# Exploring a nanobody's interface with ketosteroid isomerase

The target is ketosteroid isomerase from Pseudomonadota: MTSDEQLIRRLYDGFNQRDMEGVLVALADDVAWANGMEGTHIHGRDAVREYWTYQWSVIDPSVEPLSFAQSDDGSTIVEVHQIVRDLQGQVLLDEVIHHAFVVQGGRVQRFDIVGPSELKNVSY

The starting binder is a nanobody: QVKLEESGGGLVQAGGSLRLSCAASGSTILLRTMGWFRQAPGKEREFVADISASDGSTYYADSVKGRFTIYRDNYKNTVYLQMNSLKPEDTAVYYCNAKLPFTRNDYWGQGTQVTVSS

Residues are numbered sequentially along each chain, not by an antibody scheme. In the nanobody's CDR1 loop, S27, I29 and L30 gather around target L92. In CDR3, P101 rests on target M37, F102 sits among target G36, M37, Q55 and I59, and R104 forms a salt bridge with target E118. Binder T103, N105 and Y107 all hydrogen-bond to target E95.

Structures and outcomes here are computed, not measured: each effect reflects how a prediction rates the interface. Each mutant is built on the running best, initially the starting design.

## R to Y at position 32, T to S at position 103

Should we expect this pair to boost binding? No, a large decline is predicted.

Binder R32 only grazes target E38 and G39, while T103 both touches and hydrogen-bonds to target E95. Serine keeps the hydroxyl but lacks threonine's methyl group. The mutant cannot be placed reliably, and neither swap can be singled out.

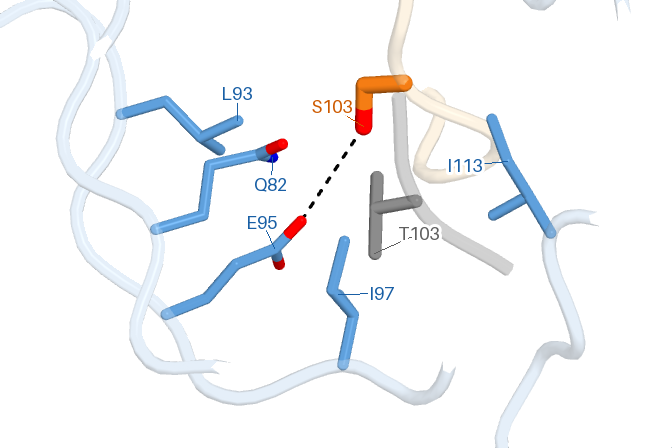
T to S at position 103, with the old side chain gray, the new one orange, and target residues including L93 and E95 blue. Dashes in these pictures mark polar contacts in a single prediction; the text goes by what most predictions agree on, which may be fewer bonds.

## T to I at position 33

In the model, does this swap tighten or loosen the complex? Neither; it fares about the same.

Binder position 33 makes no lasting contact with the target as either residue, which probably explains the indifference. The swap is not kept.

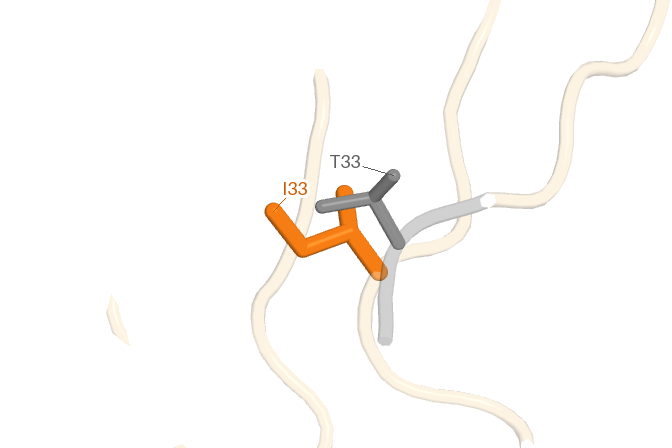
T to I at position 33, with no target residue near enough to draw.

## S to T at position 27, R to N at position 104

Would these swaps be a gain or a loss for binding? A predicted loss.

Binder S27 hydrogen-bonds to the backbone of target L92. Binder R104 bonds to the backbone of target I113, lies along I113 to G115 and pairs with E118. Short, neutral asparagine cannot form that salt bridge, a plausible cost, though the mutant's pose is uncertain and either swap could matter.

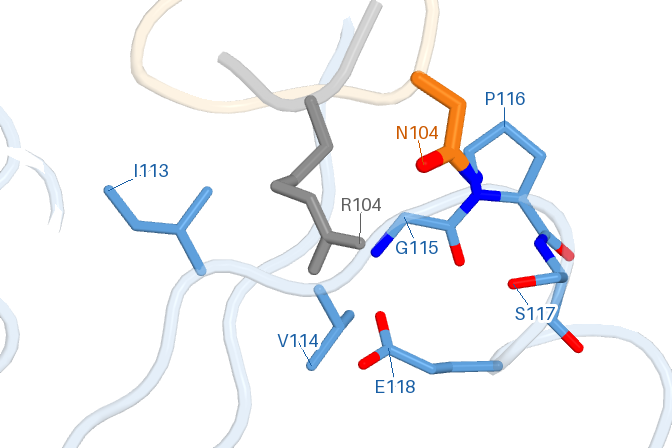
R to N at position 104, overlaid on the earlier pose beside target I113 to E118.

## F to H at position 102

Is histidine here likely to boost binding? No, expect a steep decline.

Binder F102 sets its ring against a partly greasy surface that includes target M37 and I59, while its backbone hydrogen-bonds to target G36 and Q82. With the more polar histidine, no convincing pose emerges. This lone swap suggests that the spot prefers a nonpolar side chain.

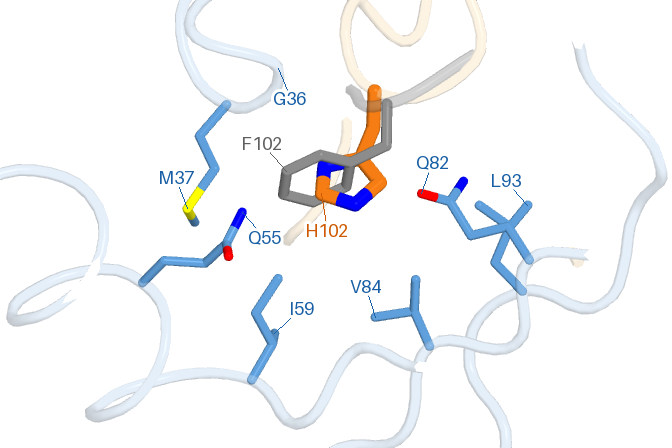
F to H at position 102, among target G36, M37, Q55, I59 and V84.

## L to S at position 30, P to M at 101, T to I at 103, Y to I at 107

Does this set tighten or loosen the modelled complex? It loosens it greatly.

Binder L30 and P101 lean on target L92 and M37, respectively. Binder T103 and Y107 offer target E95 hydroxyl groups, which isoleucine lacks. Losing those bonds may hurt, but without a dependable pose the cause stays open.

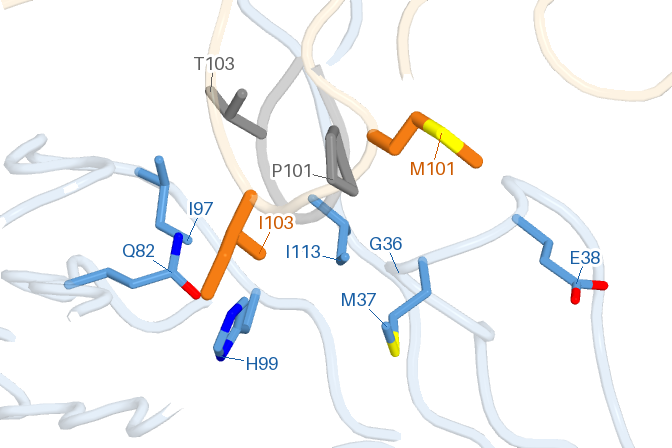
T to I at position 103 and P to M at 101, overlaid on the earlier pose near target M37, Q82 and I97.

## I to L at position 29, L to H at 30, P to A at 101, T to E at 103

Would this combination be a gain or a loss? A large loss in predicted binding.

The old residues touch target L92, M37 and E95; where the new ones sit is unresolved. Glutamate at binder position 103 would put a negative charge beside target E95, so repulsion is one possible contributor.

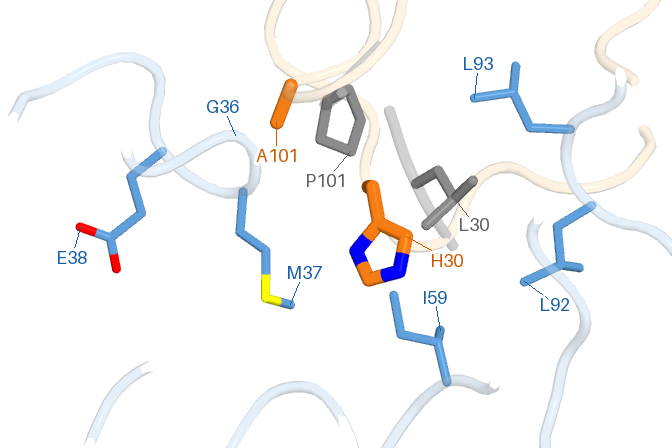
L to H at position 30 and P to A at 101, overlaid on the earlier pose near target M37, I59 and L92.

## S to G at position 27, L to F at position 30

Should we expect stronger binding from these swaps? No, expect a decline.

Both original residues lie against target L92. Glycine removes a side chain and frees the backbone, while phenylalanine adds a bulky ring. Either might unsettle CDR1, but the predicted arrangement is too uncertain to say.

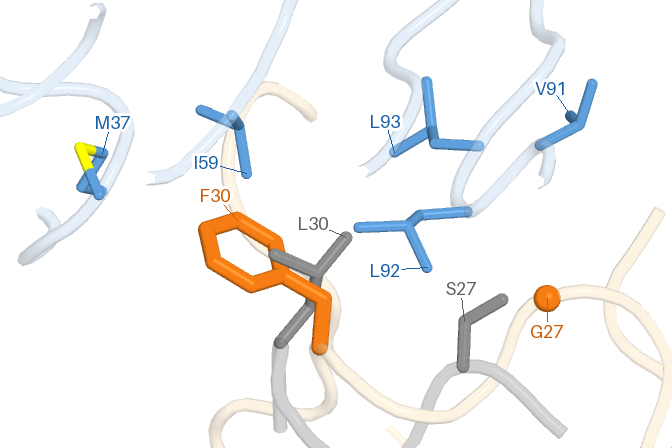
L to F at position 30 and S to G at 27, near target I59, V91, L92 and L93.

## N to K at position 105, Y to N at position 107

In the model, does this pair tighten or loosen the complex? It loosens it.

Binder N105 and Y107 both hydrogen-bond to target E95. Lysine looks like a natural partner for that acid, yet the mutant finds no trustworthy placement. The reach and direction of the donors may matter more than charge alone.

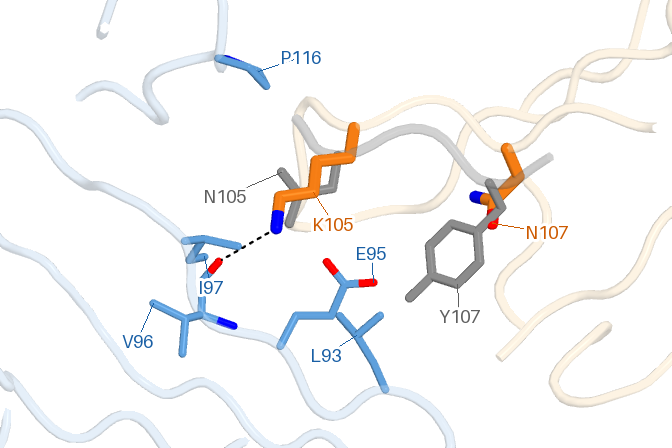
N to K at position 105 and Y to N at 107, near target E95, V96 and I97.

## S to A at position 27, L to I at 30, L to I at 100, R to L at 104

Would these swaps bring a gain or a loss for binding? A computed loss.

Binder S27 and L30 meet target L92, and binder L100 just brushes target L93. The biggest chemical change is at 104, where leucine cannot reproduce arginine's salt bridge to target E118. That makes it a suspect, though the new contacts are unknown.

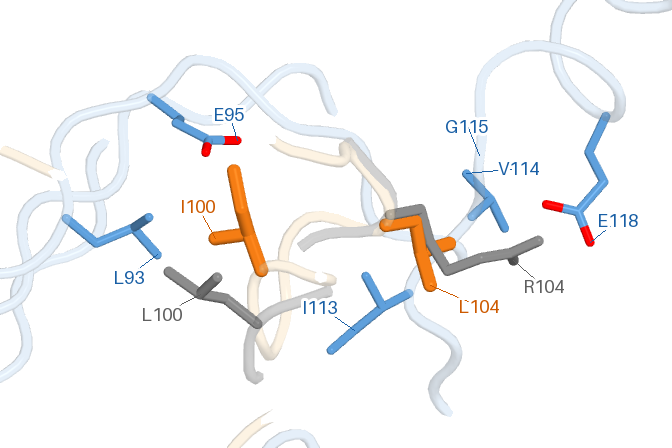
R to L at position 104 and L to I at 100, overlaid on the earlier pose near target L93, I113 and E118.

## T to N at position 103, R to Y at position 104

Should these neighboring swaps boost binding? No, a sharp decline is expected.

The original pair links CDR3 to target E95 and E118. Asparagine changes the shape of the hydrogen-bond donor, and tyrosine removes the positive charge. Both links could suffer, although the model offers no reliable structure to check.

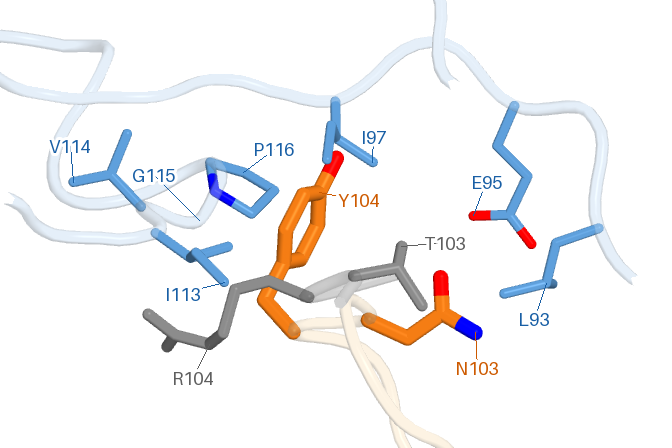
R to Y at position 104 and T to N at 103, near target E95, I113 and V114.

## S to T at position 27, L to R at 30, L to Y at 100, T to D at 103

Does this mutant tighten or loosen the modelled complex? It loosens it severely.

The old residues face target L92, L93 and E95. The mutant has no clear pose, but in the original one, arginine would bring charge to a greasy patch and aspartate would face another acid. Either mismatch might contribute.

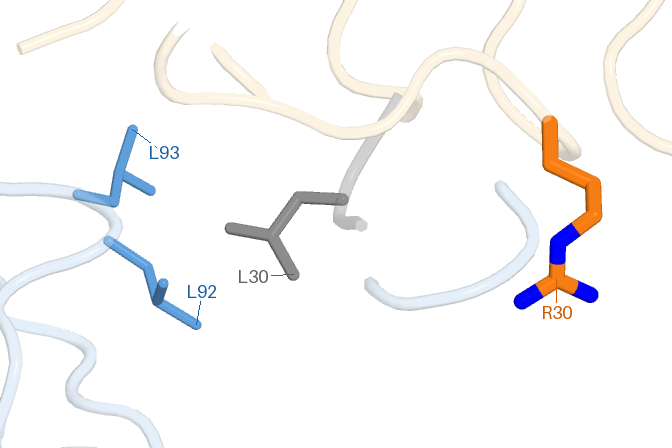
L to R at position 30, overlaid on the earlier pose beside target L92 and L93.

## L to K at position 30, F to Y at 102, N to F at 105, Y to F at 107

Would this set be a gain or a loss for binding? A heavy predicted loss.

Binder positions 30 and 102, which touch nonpolar target residues, become more polar, while 105 and 107 lose the side-chain groups that can bond to target E95. This plausibly mismatches both surfaces, though the mutant's placement remains in doubt.

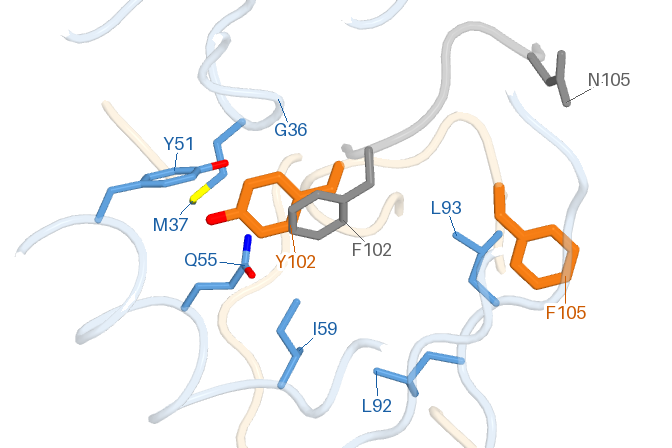
F to Y at position 102 and N to F at 105, near target M37, Q55, I59 and L93.

## P to L at position 101

Should we expect leucine here to boost binding? Yes, a boost is predicted.

Like proline, binder L101 rests on target M37, and binder T103 now also presses against target L93. A longer nonpolar side chain may fit the methionine better, or removing proline's constraint may let the loop settle. This mutant becomes the running best.

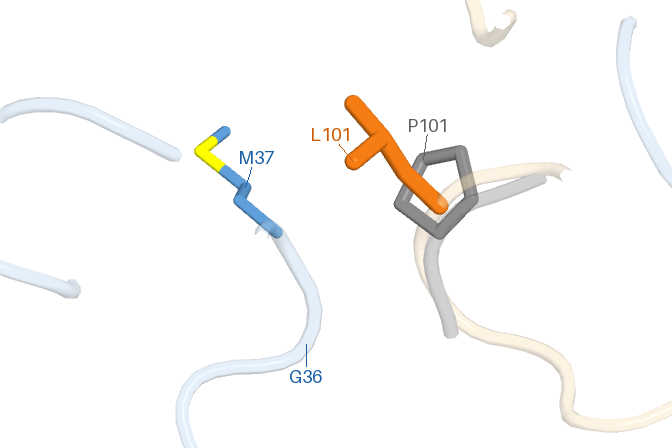
P to L at position 101, beside target G36 and M37.

## I to L at position 29, L to M at position 101

In the model, do these swaps tighten or loosen the complex? They tighten it.

Binder M101 keeps the contact with target M37. Binder L29 only skims target I59 and L92, whereas I29 sat against L92, and binder R32 gains contact with target E38. These small shifts do not reveal which swap helps. Both join the running best.

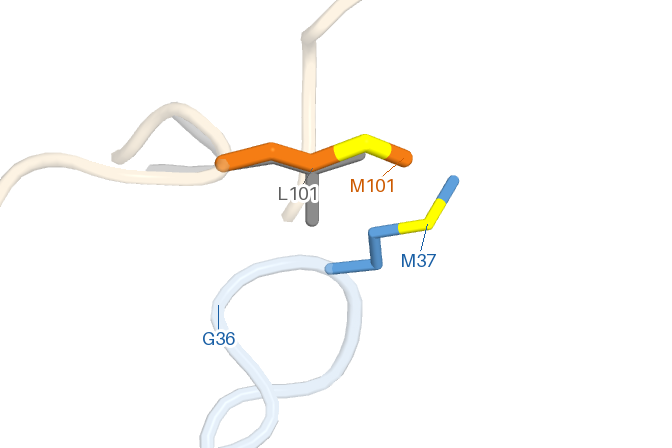
L to M at position 101, beside target G36 and M37.

## S to G at position 27, L to V at 30, R to S at 32, F to Y at 102

Would this combination be a gain or a loss? A large loss in computed binding.

The smaller CDR1 residues no longer hold target V84, L92, L93 or E38, although binder T28 and L31 take over some of that surface. Binder Y102 keeps the backbone bond to target G36 but loses Q55, Q82 and V84. Binder T103 also loses its bond to target E95, and N105 stops nestling against that acid. The disturbance spans both loops and cannot be traced to one swap.

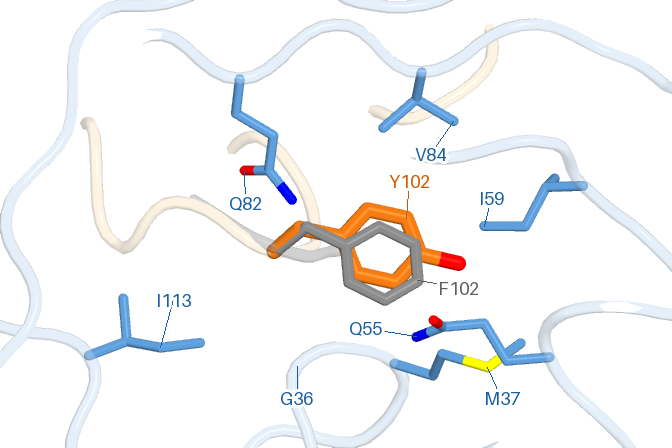
F to Y at position 102, among target G36, M37, Q55, I59, Q82 and V84.

## L to F at position 30

Is phenylalanine here likely to boost binding? No, expect a large decline.

Binder F30 keeps leucine's contacts with target V84, L92 and L93 and adds I59. Meanwhile, binder F102 loses target Q55, and binder T103 loses target L93. The ring may crowd CDR3, a reminder that more contact at one position need not improve the whole interface.

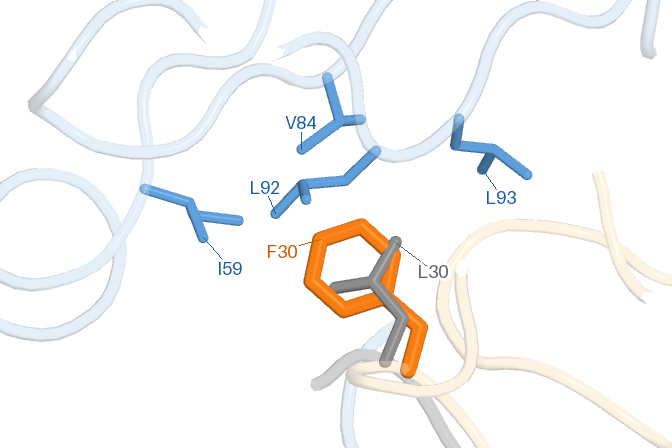
L to F at position 30, beside target I59, V84, L92 and L93.

## T to I at position 33, M to L at 34, S to N at 52, F to L at 102

Does this set tighten or loosen the modelled complex? It tightens it.

Binder positions 33, 34 and 52 make no persistent target contact before or after. Binder L102 keeps the backbone bonds to target G36 and Q82 and still touches G36 and V84, but gives up M37, Q55 and I59. Binder L30 now reaches target I59, while T103 lies less closely against target E95.

The smaller leucine may leave the loops room to fit together, but the contacts do not clearly explain the gain, and no swap earns sole credit. All four enter the running best.

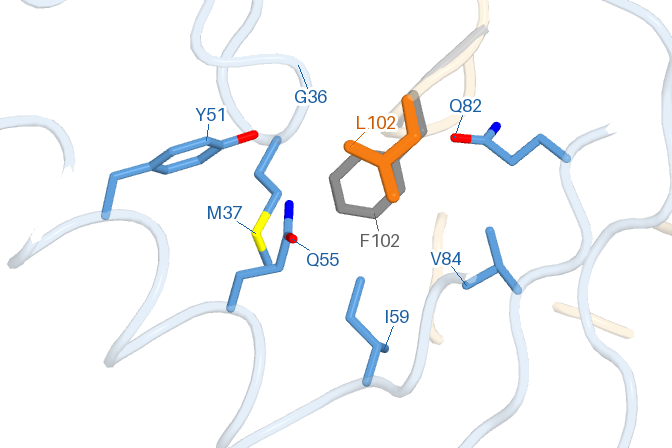
F to L at position 102, among target G36, M37, I59, Q82 and V84.

## T to S at position 103

Would serine here be a gain or a loss for binding? A predicted loss.

Binder S103 still hydrogen-bonds to target E95 but no longer touches target L93. Threonine appears to do two jobs, with its hydroxyl serving the acid and its methyl group the leucine. The running best keeps T103.

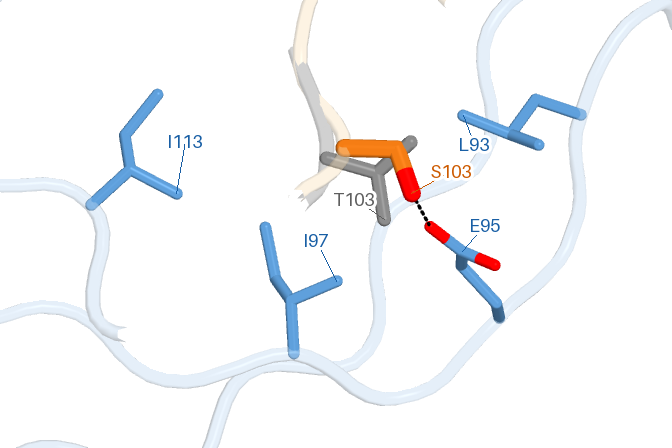
T to S at position 103, near target L93, E95, I97 and I113.

## The resulting design and what the target wants

The best design overall is: QVKLEESGGGLVQAGGSLRLSCAASGSTLLLRILGWFRQAPGKEREFVADINASDGSTYYADSVKGRFTIYRDNYKNTVYLQMNSLKPEDTAVYYCNAKLMLTRNDYWGQGTQVTVSS

It carries I to L at position 29, T to I at 33, M to L at 34, S to N at 52, P to M at 101 and F to L at 102. Its interface is modelled with confidence, and its predicted binding is far better than the starting design's.

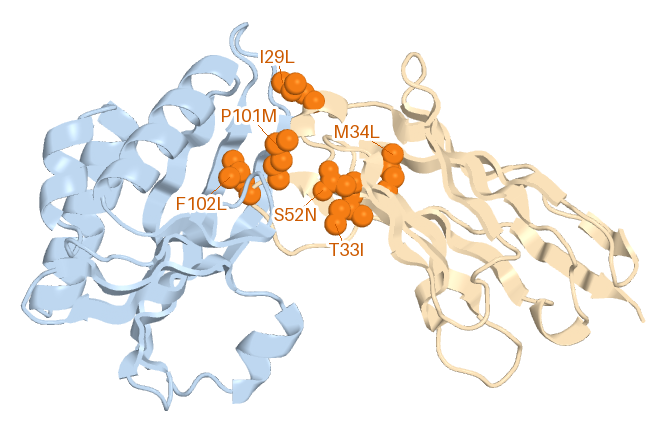
The whole final complex, with the target pale blue, the binder pale orange and side chains that differ from the start as orange spheres.

The predictions favor medium-sized nonpolar side chains on the target's greasy surface. Binder L30 covers target I59, V84, L92 and L93, with binder L29 alongside. Leucine or methionine at position 101 suits target M37. At 102, leucine or phenylalanine fits while the backbone bonds to target G36 and Q82.

They also favor keeping the polar partners of the target's acids: binder T103, N105 and Y107 around target E95, and binder R104 reaching target E118. The case for threonine at 103 rests on an isolated swap, while the others are inferred from contacts and combined swaps.

The clearest changes to avoid are phenylalanine at 30, histidine at 102 and serine at 103. More tentatively, the predictions argue against charge at 30, acids at 103, and removing either the hydrogen-bond donors around target E95 or the positive charge at binder position 104.